Minibinder substitutions against a DUF4097 protein from Halorubrum ezzemoulense

The target is a DUF4097 family beta strand repeat-containing protein from Halorubrum ezzemoulense, or possibly one domain of it. The site is a pair of beta strands and their adjoining loops near the C-terminal end of the sequence. All structures and outcomes here are computed predictions, not laboratory measurements.

Target sequence: MSSPDWAGQRLSRRNLLGACIAAGTATLAGCTSGSLEAETTVTREYDGTDISEINVQGVNGDIAIRDTQRETIQLNGTKRAASEDDLERITLQADQSDDRLSLTVDTEDSGFLPFGSSPLQMDLTLTVPEGLHLTAEGMNGDVDIETSGAESVTADTTNGDITLLASELVEDRHHKR

Starting binder, 63 residues: PRVKVIPLDDENFEKFRVIVSPPKFRKEEFDFYLDDDRPLYYVKIEYFDDENRIRAELWRLRR

Folding the sequences together gives this model.
């Protein structure tokens, strides 16, 4: 492994956490020693040529969507949890039916833990084709949508704020002042 | 304000404000347009007082 590039966080599995992979050893049984924040990224790309609607549903975390000239739908997600084991309780589900792509964050209930309050968070950032119907539903987080070509946008959240930025159609600018 | 809808046409920005008031299911609807009878967007904002929930819709109107 020996790429200890300022190994604080990346080598904390060996220095502090003592390598969660080595949890089976008598030396470092602290695979679940989540005294430090855990984070991982998820990248997904979907074919957008047959999609006219995207629905994004989050739970804890922010949702950002931007459109541009492209044929693919790109998602970048950032999972955060108290431990690497808890990151596995955050999943992104994708379901395409007809011309609708649904992207849903699912968090497993951790009610089996005595502490019961480990946060499970996933921030989502999407870059999508123009011309779509976009829906983003957050619960604990902000929803930010910047569009220059969406046919419609619906944003919904409970504990957070909504920001919608909308640009003019380039073709319409030639006809009006 | 918990909802910001920002049209990126600076020359009309001052004529166009979105205010969401928390007291009840208050709803604000408006068209954003430049200077003719062709509005660019339809915007709708809903506040659900018992749930601390907000919803904003924006519909691009055809040219």
């Amino acid at each position: 492994m020996s790429s200890p590039d300022w190994a604080g966080q990346r080598l904390s599995r060996r220095n502090l956490l003592g390598a969660c992979i080595a949890a089976g050893t008598a030396t470092l049984a602290g695979c679940t020693s989540g005294s430090l924040e855990a984070e991982t990224t998820v990248t997904r790309e979907y074919d957008g040529t047959d999609i006219s609607e995207i629905n994004v549903q989050g739970v804890n975390g922010d949702i950002a969507i931007r459109d541009t000239q492209r044929e693919t739908i790109q998602l970048n997600g950032t999972k955060r949890a108290a431990s690497e084991d808890d990151l596995e309780r955050i999943t992104l589900q994708a379901d395409q039916s007809d011309d609708r792509l649904s992207l849903t964050v699912d968090t497993e209930d951790s009610g089996f833990l005595p502490f019961g309050s480990s946060p499970l968070q996933m921030d989502l950032t999407l870059t999508v084709p123009e011309g779509l119907h976009l829906t983003a539903e957050g619960m604990n987080g902000d929803v930010d949508i910047e569009t220059s070509g969406a046919e419609s946008v619906t944003a919904d959240t409970t504990n957070g704020d909504i920001t919608l930025l909308a640009s003019e159609l380039v073709e319409d600018r030639h006809h009006k002042r | 304000p918990r909802v910001k809808v920002i049209p990126l046409d600076d020359e009309n920005f001052e004529k166009f404000r979105v205010i969401v008031s928390p007291p009840k299911f208050r709803k604000e609807e408006f068209d954003f347009y430049l200077d003719d009878d062709r509005p660019l967007y339809y915007v709708k904002i809903e506040y659900f007082d018992d749930e601390n929930r907000i919803r904003a819709e924006l519909w691009r109107l055809r040219r």

At the start, the binder's first strand pairs through backbone hydrogen bonds with target I162, L164 and A166, and its fifth strand pairs with target E151, V153, A155 and T157. Each candidate is made from and compared with the template, the leading design at that point. Substitutions always refer to the binder.

1. P7F, L8K and I54S together are strongly favored by the calculation. In the first strand, P7 only grazes target A166, whereas F7 rests against it. K8 keeps leucine's contact with target L165 and its backbone bond to A166, gives up S167, and adds a backbone bond to E168. Replacing proline, which has no backbone NH, plausibly helps the strand pair further along. In the fifth strand, S54 keeps the backbone bond to target T157 but loses isoleucine's packing against T157, D161 and I162. Binder A56 gains contact with target L164, while binder R2 trades its D161 salt bridge and its bonds to T158 and G160 for a backbone bond to D161. No single substitution can be credited, and all three enter the template.

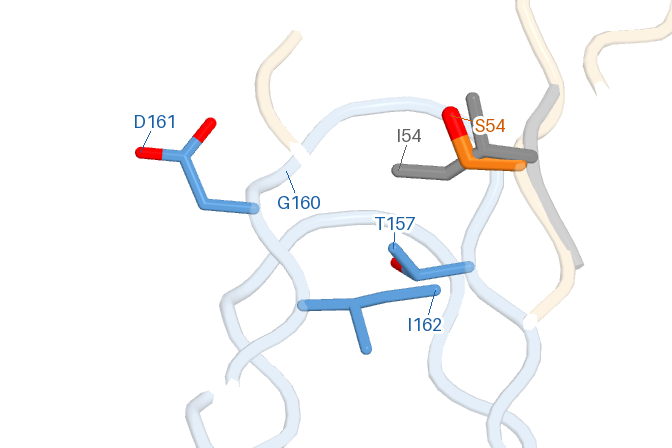
I54S beside target T157, G160, D161 and I162, with the old side chain gray, the new one orange and the target's residues blue. Dashes in these pictures mark polar contacts in a single prediction; the description keeps to bonds found in a majority of the models.

2. With K8R, D9K and L34Y, the modelled interaction gets much weaker, and no reliable placement of the binder emerges. In the template, K8 holds the end of the first strand against target L165, A166 and E168, D9 brushes S167, E168 and R173, and loop residue L34 leans on E168. A charge reversal near R173 or a bulkier ring near E168 could be responsible. The template is unchanged.

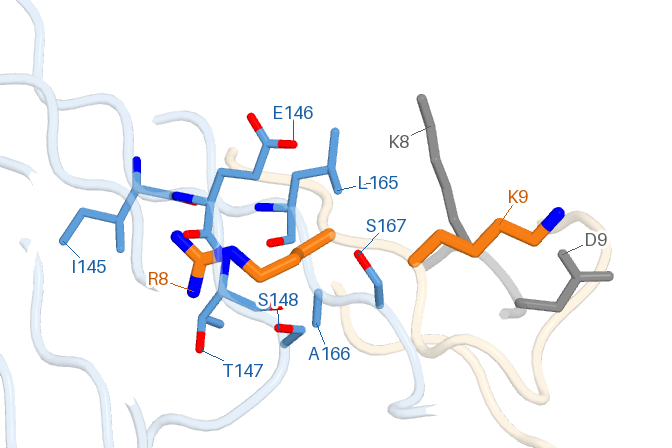
K8R and D9K overlaid on the template's pose, near target residues including L165, A166 and S167.

3. P1G, S54Q and L58Y are predicted to make the binder bind far more weakly, leaving its position uncertain. P1 only skims target G160 and D161, but S54 and L58 pair the fifth strand with T157 and V153. Glutamine and tyrosine have the same backbone groups to offer, so their larger polar side chains may be hard to fit where the strands meet. None is kept.

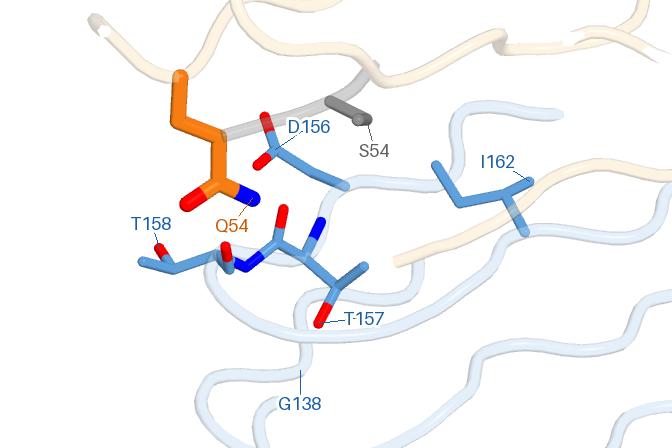
S54Q laid onto the template's pose, with target G138, D156, T157, T158 and I162.

4. W59K, R60K and R63N leave the predicted binding about the same. At the end of the fifth strand, K59 lies against target S152 as the tryptophan does. K60 retains the backbone bond and packing with target E151 but lacks arginine's salt bridge to D172, and N63 loses a marginal touch on D172. Neither the large ring nor that salt bridge appears essential, although opposing effects could cancel. The template stays.

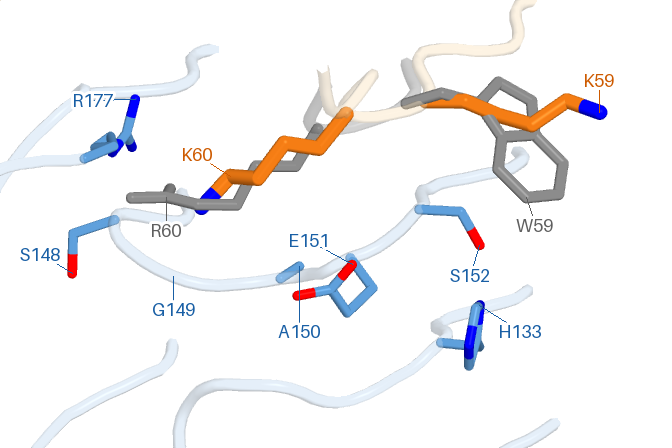
R60K and W59K near target residues including H133, E151 and S152.

5. The calculation heavily disfavors N52D, A56N and R62K, and cannot dock this candidate with confidence. In the template's fifth strand, N52 hydrogen-bonds to target N159, and A56 pairs with A155 while its methyl group meets I162 and L164. Loop residue R62 has no lasting contact. Aspartate removes a side-chain hydrogen-bond donor, and asparagine brings a larger polar group to a hydrophobic spot, so either could explain the loss. The set is dropped.

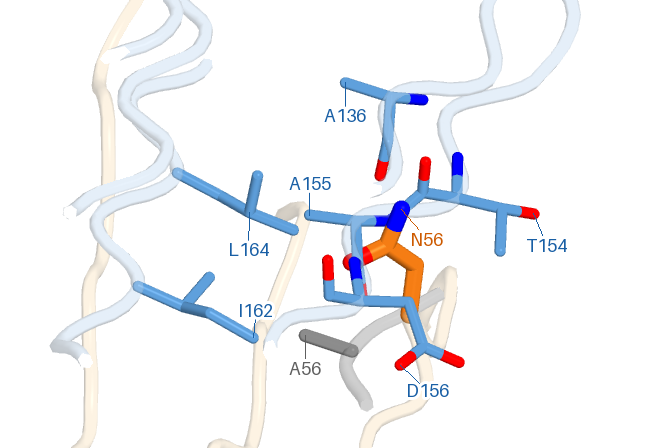
A56N overlaid on the template's pose, among target residues including A155, I162 and L164.

6. K4H with V5L makes the modelled interaction much weaker. In the middle of the first strand, K4 forms backbone bonds with target I162 and L164 and lies along T163, while V5 sits against L164. H4 and L5 each only graze L164. Valine's branched side chain favors strands more than leucine's does, which may contribute to the lost pairing, but the two effects cannot be separated. Neither is carried forward.

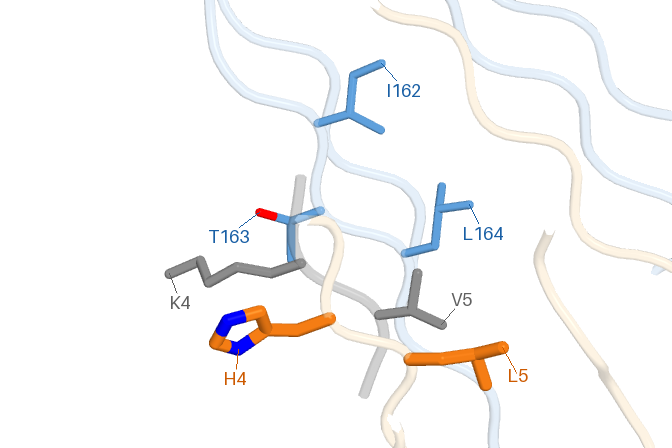
K4H and V5L beside target I162, T163 and L164.

7. The candidate with L34N and L58W is predicted to bind much more weakly and has no dependable docked structure. Asparagine replaces the loop leucine that leans on target E168, and tryptophan replaces the leucine that pairs with V153. As in candidate 3, a large ring at position 58 may crowd the interface, though it is not tested alone. The template is retained.

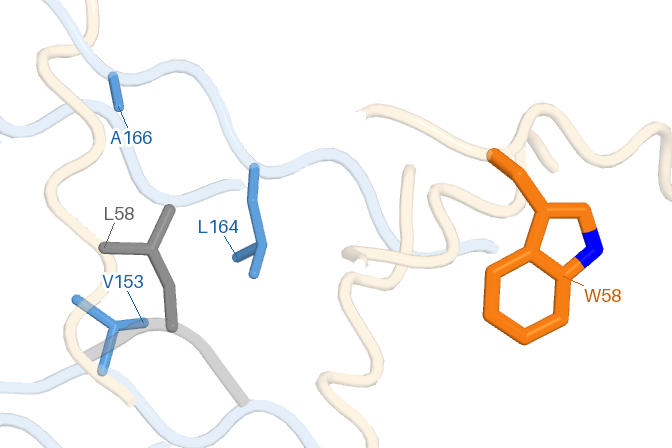
L58W laid onto the template's pose, with target V153, L164 and A166.

8. K27R and W59H give a candidate that is predicted to bind more tightly. Position 27, in the third strand, has no persistent target contact as either lysine or arginine. H59 lies against target S152 just as W59 does, with a smaller, more polar ring. The contacts do not explain the gain or show which substitution supplies it. Both join the template.

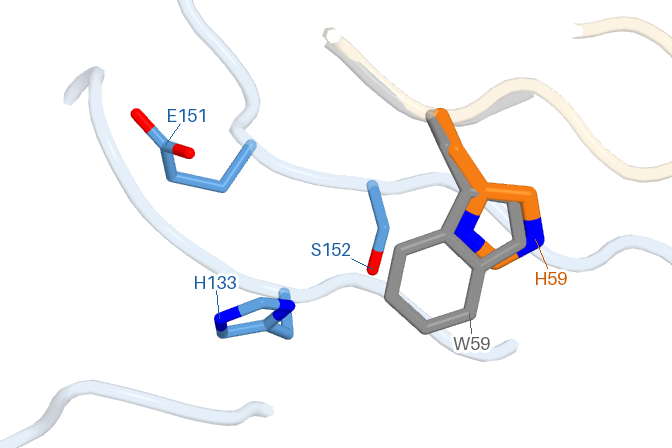
W59H beside target H133, E151 and S152.

9. F7M and S54N are strongly disfavored by the calculation. F7 now rests on both target A166 and E168, whereas the flexible M7 reaches only A166. N54 keeps the backbone bond to target T157, adds a hydrogen bond to the G160 backbone and touches I162. Meanwhile, binder Y41 loses target A166 and binder R55 loses T154. The new contacts at position 54 may come at the expense of the fit elsewhere, or the missing ring may matter more. F7 and S54 remain.

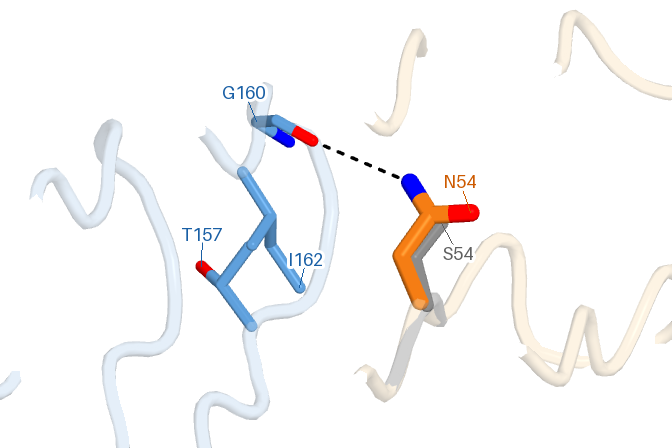
S54N with target T157, G160 and I162, the earlier binder overlaid on the new pose.

10. The modelled interaction weakens sharply with K4H, D9I and F16E. H4 loses lysine's contacts with target I162, T163 and L164, and I9 loses a faint touch on E168. Position 16, in the second strand, has no stable contact in either form, though a charge there might disturb the binder's fold. The binder shifts: its R2 and V3 leave target I162, while its Y42 and K44 meet A166 and L164. Both candidates with H4 lose the pairing at that position, which casts suspicion on histidine without isolating it. Nothing is kept.

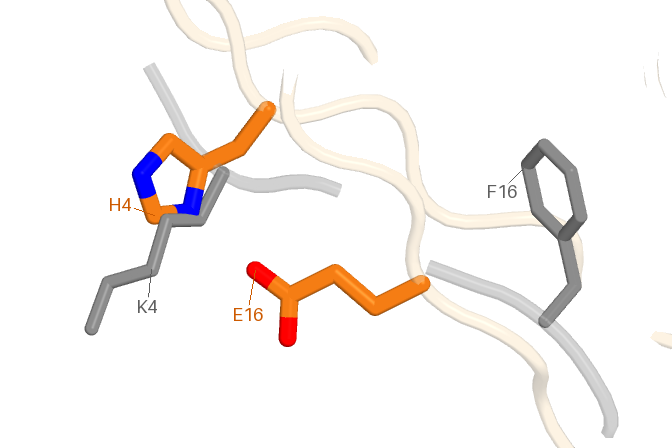
K4H and F16E, with the earlier binder laid onto the new pose and no target residue near enough to draw.

11. R2L, K4R and D35R are disfavored by a wide margin, and the calculation settles on no trustworthy complex. R2 and K4 pair the start of the first strand with target D161, I162 and L164, while loop residue D35 makes no regular contact. Leucine removes a positive charge near the acidic D161, and arginine keeps the charge at position 4 but changes its shape. The cause is unresolved, and the template stands.

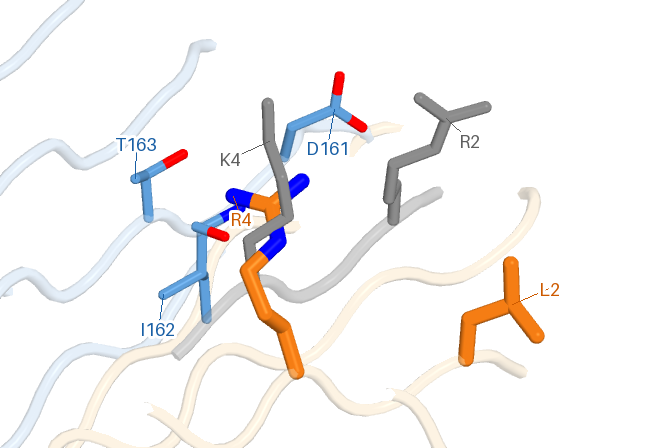
K4R and R2L overlaid on the template's pose, beside target D161, I162 and T163.

12. With R2N, K4I and F7P, the binder is predicted to bind far more weakly. All three first-strand positions lose their hold on the target, and binder V3 and I6 also lose contacts. The binder moves so that its N12, F13 and E14 meet target V170, L169 and E168. Restoring proline while altering two pairing residues probably makes this strand a poorer partner. These substitutions are discarded.

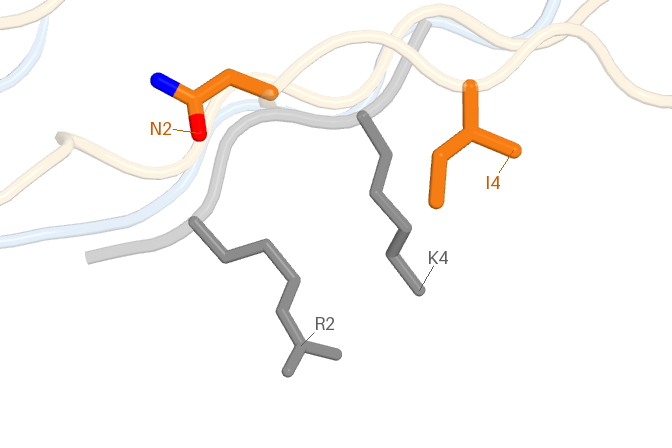
K4I and R2N, with the earlier binder overlaid on the new pose and no target residue within drawing range.

13. I6M, K8L and R60L make the modelled interaction much weaker, with no well-defined binding position. In the template, I6 and K8 both lie against target L165, and their backbones pair with L164, A166 and E168. R60 pairs with target E151 and forms a salt bridge with D172. Candidate 4 tolerates losing that bridge, so likelier causes are the loss of strand-favoring isoleucine or of two positive charges near an acidic surface. The template does not change.

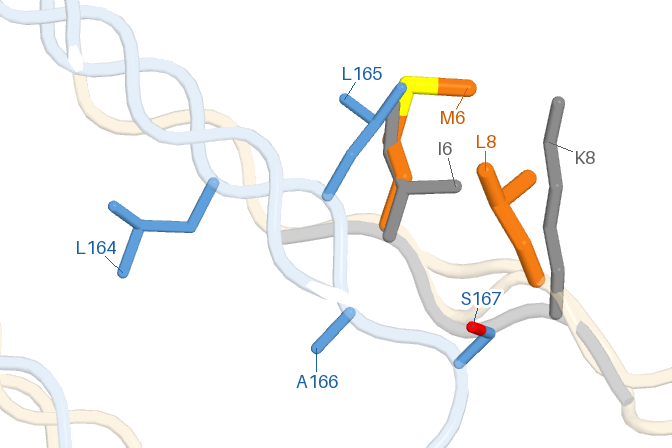
K8L and I6M beside target L164, L165, A166 and S167.

14. F7L, L40F and R55H are heavily disfavored by the calculation, which leaves the binder's placement in doubt. Leucine removes the ring that covers target A166 and E168. L40, in the fourth strand, has no consistent target contact in the template. R55 lies across target T154 and forms a salt bridge with D156, which the shorter, mostly neutral histidine is unlikely to reproduce. None is adopted.

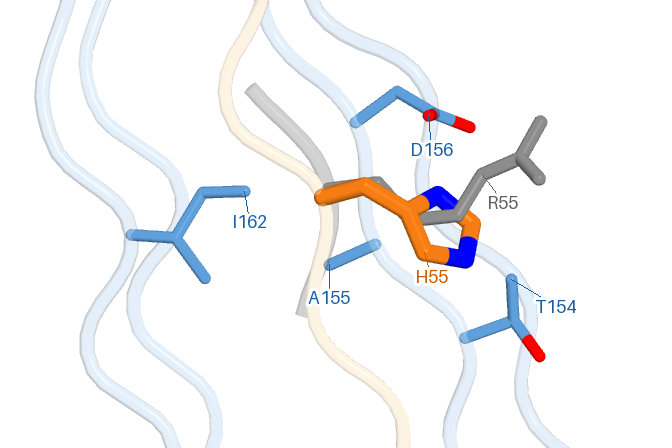
R55H with target T154, A155, D156 and I162.

15. Predicted binding becomes much weaker with Y41F and A56V, and no credible arrangement of the complex is found. Y41, in the fourth strand, rests on target A166, and phenylalanine removes only its hydroxyl. A56 fits against target I162 and L164. Valine is hydrophobic yet fares poorly, as asparagine does in candidate 5, suggesting limited room, although a role for the hydroxyl cannot be excluded. Y41 and A56 stay.

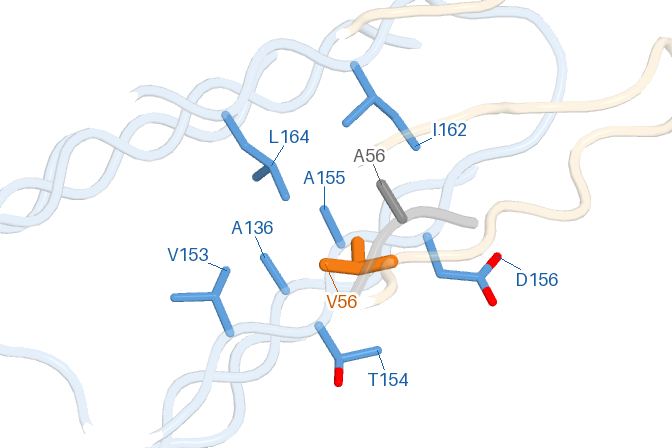
A56V laid onto the template's pose, among target residues including A155, I162 and L164.

16. I6F, K8L and R53K are strongly disfavored by the calculation. F6 and L8 lose the first strand's contacts with target L164, L165, A166 and E168. In the fifth strand, R53 lies over target D156 and T158 and forms a salt bridge with D156, whereas K53 meets I162 instead. The binder shifts, its R2 and V3 leaving I162 and its N12 reaching A166. As in candidate 13, changing positions 6 and 8 together may undo the strand pairing. The set is not kept.

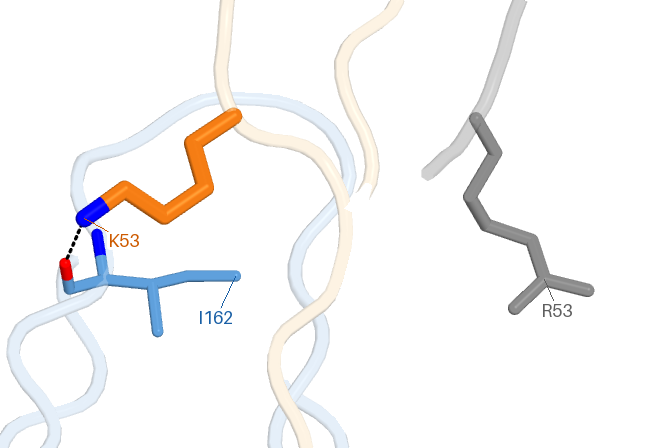
R53K beside target I162, with the earlier binder overlaid on the new pose.

The best design overall is candidate 8, carrying P7F, L8K, K27R, I54S and W59H. It is predicted to bind much more tightly than the starting binder, and its interface is modelled with confidence.

Final sequence: PRVKVIFKDDENFEKFRVIVSPPKFRREEFDFYLDDDRPLYYVKIEYFDDENRSRAELHRLRR

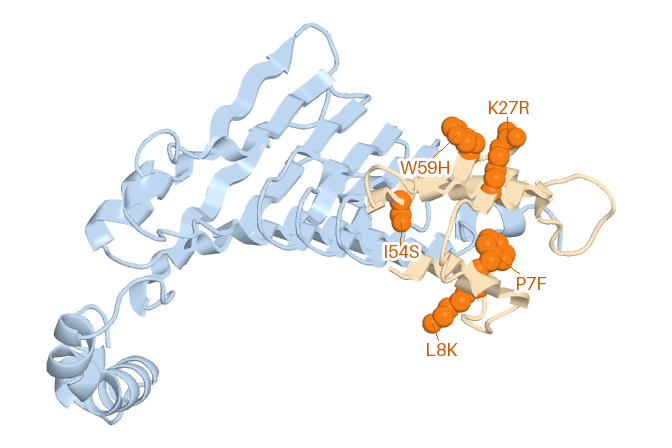
The whole final complex, with the target pale blue, the binder pale orange and the side chains that differ from the start as orange spheres.

The predictions favor a binder that pairs with both target strands: binder positions 2 to 8 along target D161 to E168, and binder positions 52 to 60 along target N159 back to E151. Since substitutions come in groups, preferences at single positions are inferences.

On the first strand, the favored pattern has branched hydrophobic V3, V5 and I6 against target I162, L164 and L165, an aromatic ring at position 7 over A166 and E168, and lysines at positions 4 and 8 along T163 and L165. Nearby, binder Y41 rests on target A166, L34 leans on E168, and D10 forms a salt bridge with R173. On the fifth strand, the predictions favor N52 for hydrogen bonding to target N159, arginines at 53 and 55 for D156, small side chains at 54 and 56, and leucine at 58. Positions 59 and 60 appear more tolerant, with histidine and arginine in the best design.

The calculation disfavors candidates that enlarge positions 54, 56 or 58, replace F7, alter K4 or I6, or give up the arginines facing target D156. Added contacts elsewhere do not make up for lost strand pairing in any of these models.